Mutations in a minibinder against a bacterial ArsR family regulator

A tryptophan in a loop near the C-terminus is the most distinctive residue of the site addressed here on a bacterial ArsR family transcriptional regulator. It lies in a hydrophobic surface shared with a phenylalanine and several leucines. All structures and outcomes below are computational predictions, not measurements.

Target sequence: MRDLVNVFKALADSMRLRILKMLEKKRMCVCELTAVLKIKQSSVSHHLKILKDAGLVNDVRDGLWIDYELAREKYNDYAPGLLKELNSWLKDDAKIVKDIKMAKKVDRKDICNS

Starting binder, 78 residues: NAEEFLEELSKEADEVAKEVPKNTLLGVLVKILQIAVKILKKELKSGSESEEEVRRWAKVVREKLAAVKDEVEKEEKQ

Predicted structure:
Amino acid sequence: MRDLVNVFKALADSMRLRILKMLEKKRMCVCELTAVLKIKQSSVSHHLKILKDAGLVNDVRDGLWIDYELAREKYNDYAPGLLKELNSWLKDDAKIVKDIKMAKKVDRKDICNS
Amino acid sequence: NAEEFLEELSKEADEVAKEVPKNTLLGVLVKILQIAVKILKKELKSGSESEEEVRRWAKVVREKLAAVKDEVEKEEKQ
């Protein structure tokens, strides 16, 4: 029950929902997510910590970069099922469609001072 | 008391849900908030979470619900 509450608390934010929908499409680093969301990078990092602590995303090291992806492992009984439901949600939402389109265009090599 | 606060919050969430399309970002967020309130009610009843902790999270839910209301009003004025 406590794990379920934590997962729903993490899902109950529009920015975190936008992050999750983008990560359904590809791994993204904080810089790339910041470029799409256009909020402070520290706020994006904070959102990612909340999502990670809830078992909804994992960080993945790629050389000197830290990317994020949707969690595939069962850290609790609820996160995998909810992520599956999320995949069917918001497919036609104008903001989400725009986010996904922009996420496919950003590349950390072009925008993150590398 | 926490039980009355959660009941009031549940009613507020239900009313906001009537004002948003279900397949939108705001609609899904309200659906998530409705489920969160139901879970908090269950945790309070079972005693698996303290009344103080339930109240703390209920306040967060209320703040997020208020933000949805504000966004709905901005969209209606366009």

The binder lays its second helix along the site, from L25 beside target L17 and L90, through I32 against target F8 and W89, to E43 near the target's N-terminus. Its third helix contributes W57 and K64. Each design is made from, and compared with, the template, meaning the best design so far.

Design 1 combines W57S and K64E and ranks level with the template. Binder position 57 gives up its packing on target K9. Position 64 loses a salt bridge to target D13 and a hydrogen bond to the backbone of target A12, but no longer holds a positive charge near target R16. New packing along the second helix may offset the losses. Neither mutation is kept.

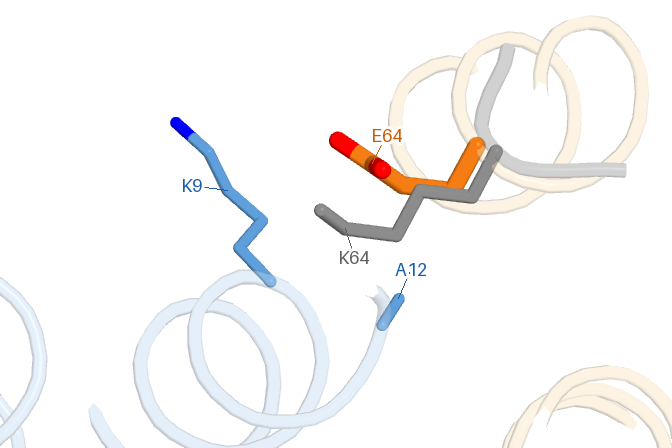
K64E near target K9 and A12, with the old binder laid onto the new pose, the old side chain gray, the new one orange and target residues blue. Here and below, any dashes link polar atoms that lie close in one sampled model; the text counts only contacts that most of the models share.

Design 2, L25W, is less likely to bind, by the model. The leucine nestles among target S14, L17, R18 and L90, whereas the tryptophan version cannot be placed reliably. The indole is probably too large for this space.

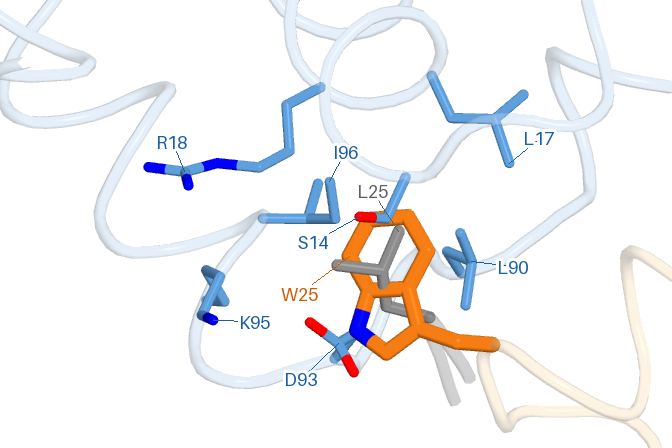
L25W with target S14, L17, R18 and L90.

Design 3, K31R, leaves the modelled interaction essentially unchanged. Both long, basic side chains only graze target W89 from the second helix, and lysine stays.

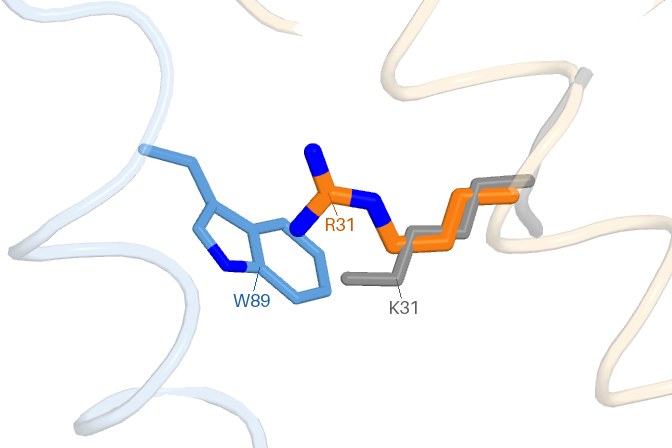
K31R beside target W89.

Design 4 pairs L25I with E43D and is comparable by the score. Isoleucine trades contact with target L17 for packing on target D93, K95 and I96, so an aliphatic residue of the same size seems acceptable here. The shorter D43 still reaches target M1 but not V5. The template stands.

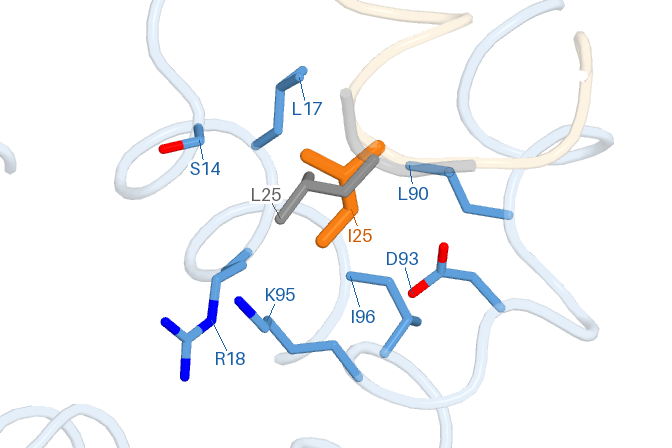
L25I among target S14, L17, R18, L90, K95 and I96.

Design 5, I32V, is not expected to alter affinity appreciably. Valine retains target F8, L11 and A12 while losing L17 and W89, which suggests that those two contacts are dispensable at this position. Isoleucine is retained.

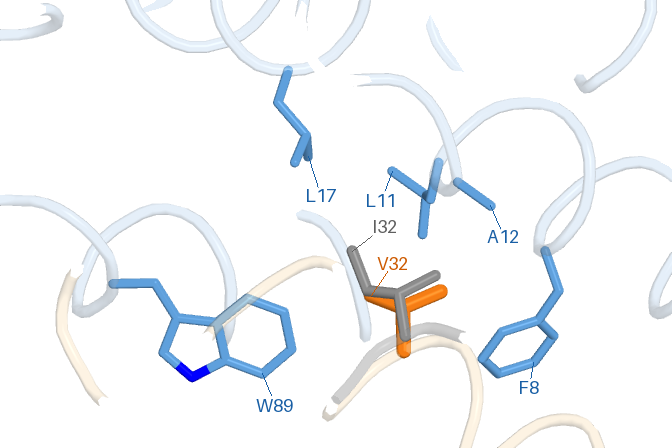
I32V with target F8, L11, A12, L17 and W89.

Design 6, V60E, ranks better and becomes the template. Neither side chain makes a steady target contact from this third-helix position. Elsewhere, binder W57 gains packing on target V5 and F8, and binder E49 loses its salt bridge to target R2. The contacts offer no clear explanation for the gain.

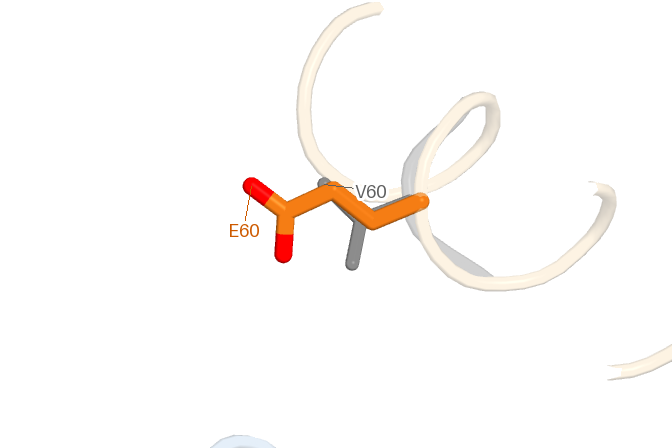
V60E, with no target residue close enough to be drawn.

Design 7 carries L25N, L33R, I35E and E43L and is far inferior by the score. No dependable pose emerges. Three nonpolar residues of the second helix become polar or charged, including L25 at target L17 and L90, and I35 on target F8. Lost hydrophobic packing is a plausible cause, but the four mutations cannot be separated.

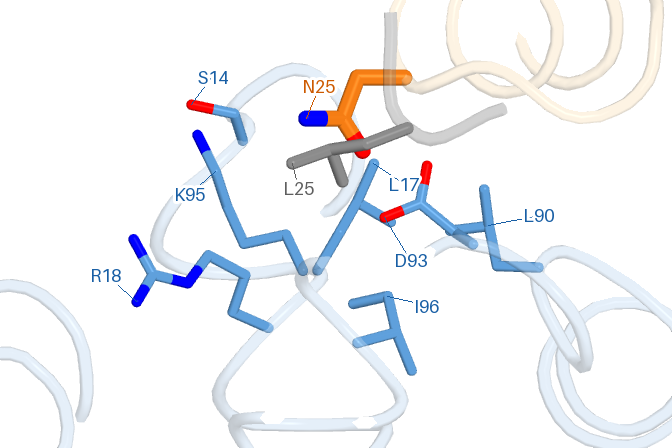
L25N with target S14, L17, R18 and L90.

Design 8, with L25G and L29H, is expected to reduce affinity greatly, and its placement on the target is uncertain. Glycine removes the side chain lying against target L17 and L90, while histidine puts a rigid polar ring where leucine meets target A12 and D13. Either could be responsible.

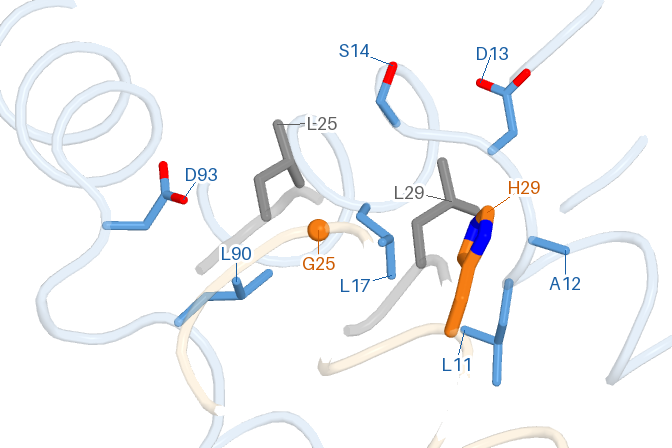
L25G and L29H with target A12, D13, S14, L17 and L90.

In design 9, T24D and I35V, the modelled interaction gets weaker. Binder loop position 24 remains at the fringe of target L90 and D93, and V35 still packs on target F8. Binder W57 loses F8, although binder E60 gains a salt bridge to target K9. An acid near target D93 or thinner cover over F8 might account for the decline.

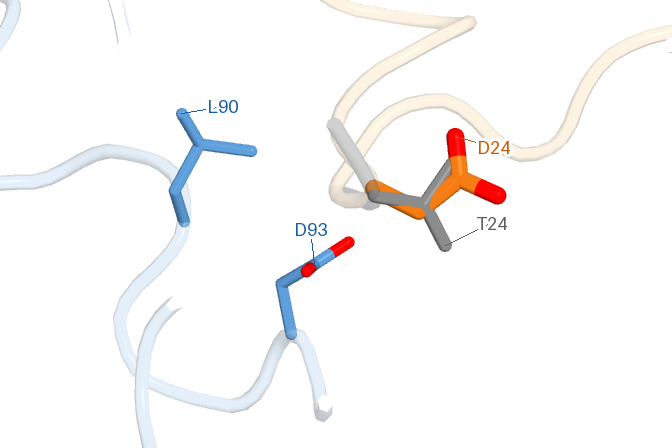
T24D near target L90 and D93.

Design 10, I32M with K64I, ranks far worse and yields no trustworthy pose. Flexible methionine replaces the branched residue against target L11, A12, L17 and W89, and isoleucine cannot make the lysine's polar bonds to target A12 and D13. Since design 1 tolerates losing those bonds, their absence alone seems an insufficient explanation.

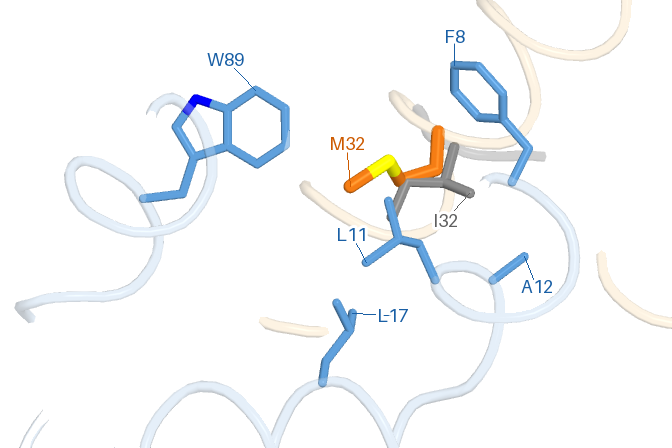
I32M with target F8, L11, A12, L17 and W89.

Design 11 introduces T24S, L29Q, I39F and K64T and is expected to enhance affinity. Glutamine preserves the leucine's packing on target A12 and D13, reaches target L17, and hydrogen bonds to target S14 and the D13 backbone. Its amide appears suited to this polar edge of the site. Binder F39 packs on target L4 and F8 as isoleucine did, and S24 remains peripheral. Binder T64 gives up the lysine's polar bonds, along with its like-charge approach to target R16. No single mutation can be credited, and all four enter the template.

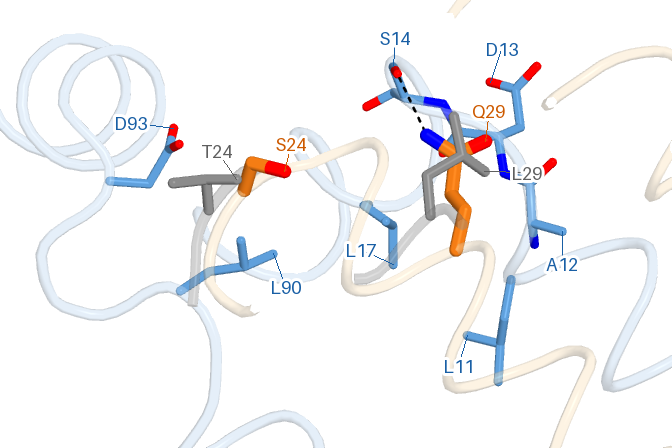
L29Q and T24S with target A12, D13, S14, L17, L90 and D93.

Design 12, W57A, is far superior by the score and is carried forward. In the template the tryptophan lies against target M1, R2 and V5. Alanine touches only M1, and binder L40 gains packing on target L4. Removing the bulky ring may let the target's N-terminal helix settle against the binder. Serine brought no gain in design 1, but it came with K64E and in an earlier template, so the benefit may depend on context.

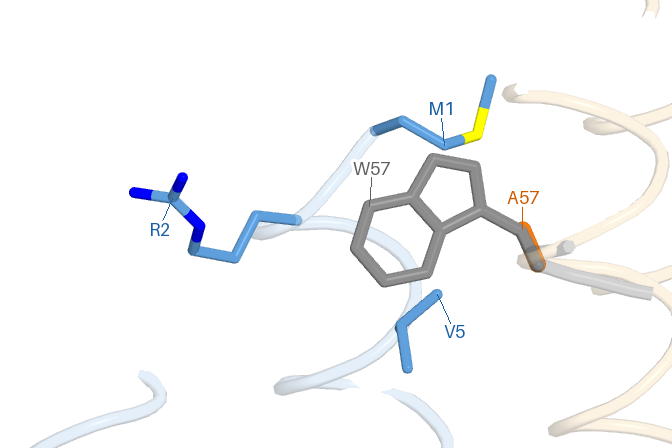
W57A with target M1, R2 and V5.

Design 13, V28T, is about as likely to bind as the template, by the model. Threonine has nearly the shape of valine and packs on the same target residues, L17, W89 and L90. Valine stays.

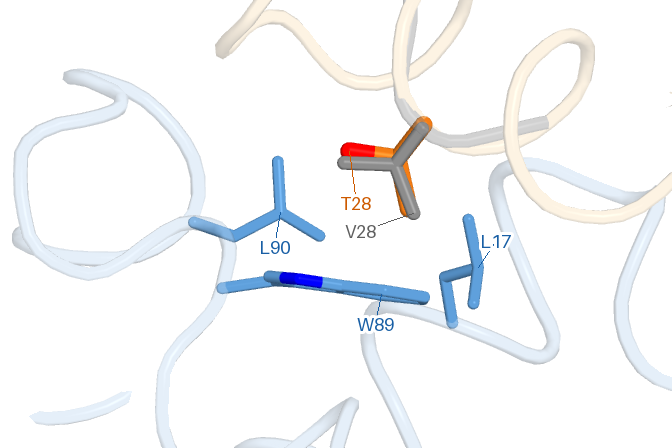
V28T against target L17, W89 and L90.

With N23M, Q29H, E53K and A57R, design 14 shows a much weaker modelled interaction, and its pose is unresolved. Histidine replaces the glutamine bonded to target D13 and S14, and arginine restores bulk beside target M1. Binder positions 23 and 53 had only marginal contacts. Both designs containing H29 fare badly, though neither isolates it.

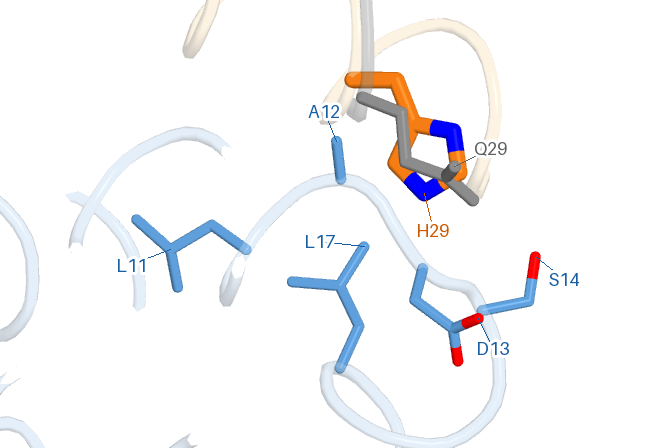
Q29H with target L11, A12, D13, S14 and L17.

Design 15, N23D with E43Y, is more likely to bind, by the model, and becomes the template. In the binder loop, the asparagine merely brushed target L90 and D93, whereas aspartate hydrogen bonds to the L90 backbone. At the far end of the second helix, tyrosine keeps the glutamate's contact with target M1 and adds both packing and a hydrogen bond to target Y78. The pair appears to secure both ends of the interface, though their shares are unknown.

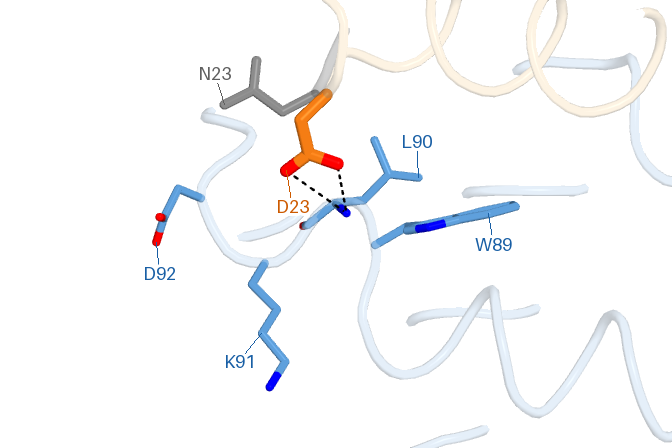
N23D beside target W89, L90, K91 and D92.

Design 16 combines S24R, L25V, K31G and I32Y and ranks much worse. Binder R24 remains marginal, V25 loses target R18 and K95 while gaining L90, and G31 abandons target W89. Binder Y32 reaches target L82 and bonds to its backbone. Meanwhile binder D23 loses its hydrogen bond, and binder Q29 switches its bonds to the backbone of target A12 and S14. The larger ring may displace the helix, which glycine could also destabilize.

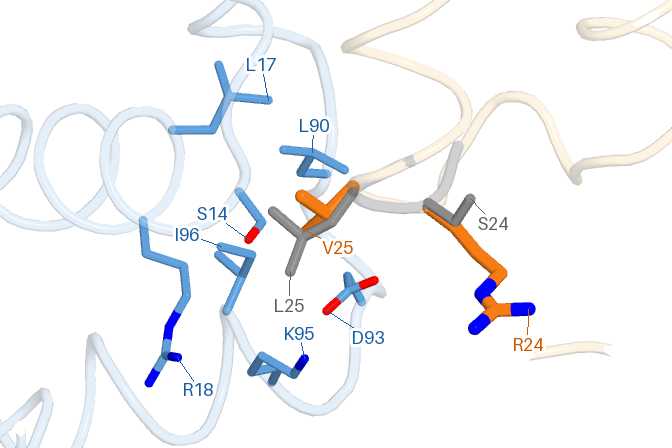
L25V and S24R with target S14, L17, R18, L90, D93 and K95.

Design 17, K41S, makes no real difference by the score and is not adopted. Neither residue at this second-helix position engages the target steadily.

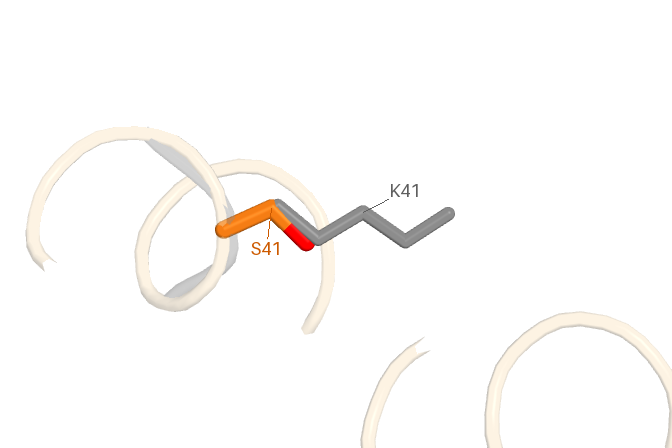
K41S, with no target residue near enough to be drawn.

Design 18, E60Y, is expected to reduce affinity. In this template the glutamate packs on target V5 and forms a salt bridge with target K9. Tyrosine keeps only the packing, so the negative charge probably matters. That reading agrees with glutamate outranking valine, although the bridge was not seen in design 6.

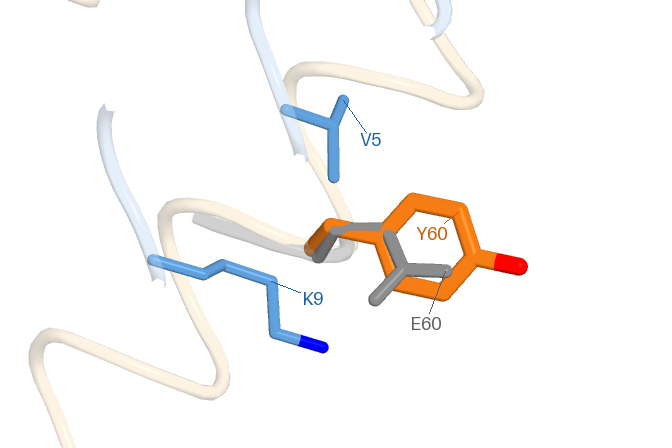
E60Y with target V5 and K9.

Design 19, E53T, ranks alongside the template and is not kept. Threonine in the third helix packs on target M1, which glutamate hardly reaches, but the added contact brings no evident benefit.

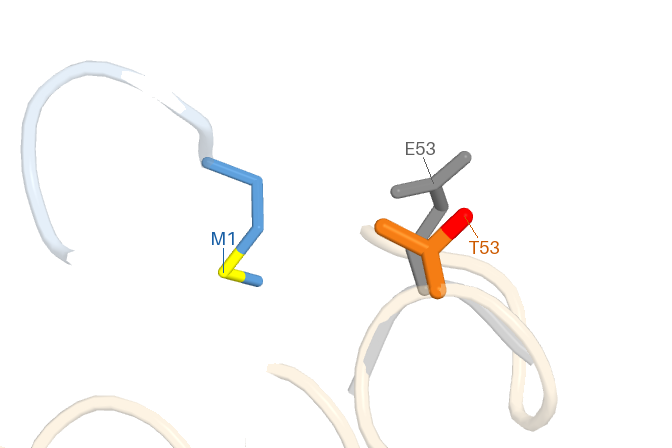
E53T beside target M1.

The best design overall is design 15, which carries N23D, T24S, L29Q, I39F, E43Y, W57A, V60E and K64T. It ranks far better than the starting binder, and its interface is predicted with confidence.

Final binder: NAEEFLEELSKEADEVAKEVPKDSLLGVQVKILQIAVKFLKKYLKSGSESEEEVRRAAKEVRETLAAVKDEVEKEEKQ

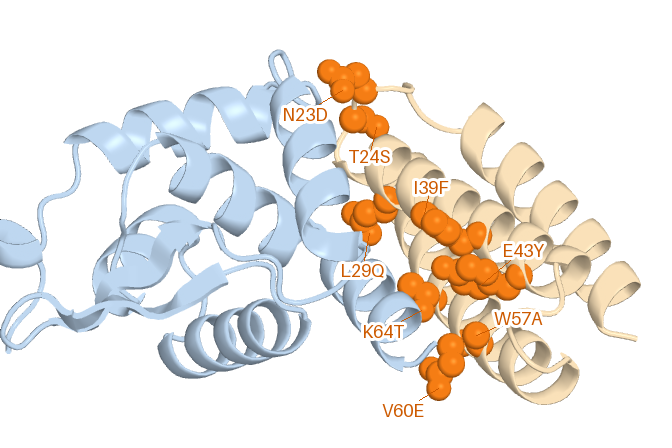
The final complex, with the target pale blue, the binder pale orange and side chains that differ from the start as orange spheres.

The predictions favor a binder helix with a largely hydrophobic face over target L4, F8, L11, L17, W89 and L90. Binder position 25 suits leucine or isoleucine, position 28 valine or threonine, and position 32 isoleucine or valine, while I35, A36, F39 and L40 cover target F8 and L4. Around this core, the favored designs place D23 at the backbone of target L90, Q29 at target D13 and S14, and Y43 at target Y78, although each arrived with other mutations. The clearest single-residue evidence supports alanine at binder position 57, by the target's N-terminus, and glutamate at 60, opposite target K9.

The predictions disfavor tryptophan at binder position 25, bulk at 57 in the later template, and tyrosine in place of the acid at 60. With less certainty, because they occur only in combinations, they also argue against small or polar residues at 25, histidine at 29, methionine or tyrosine at 32, and charges at 33 and 35.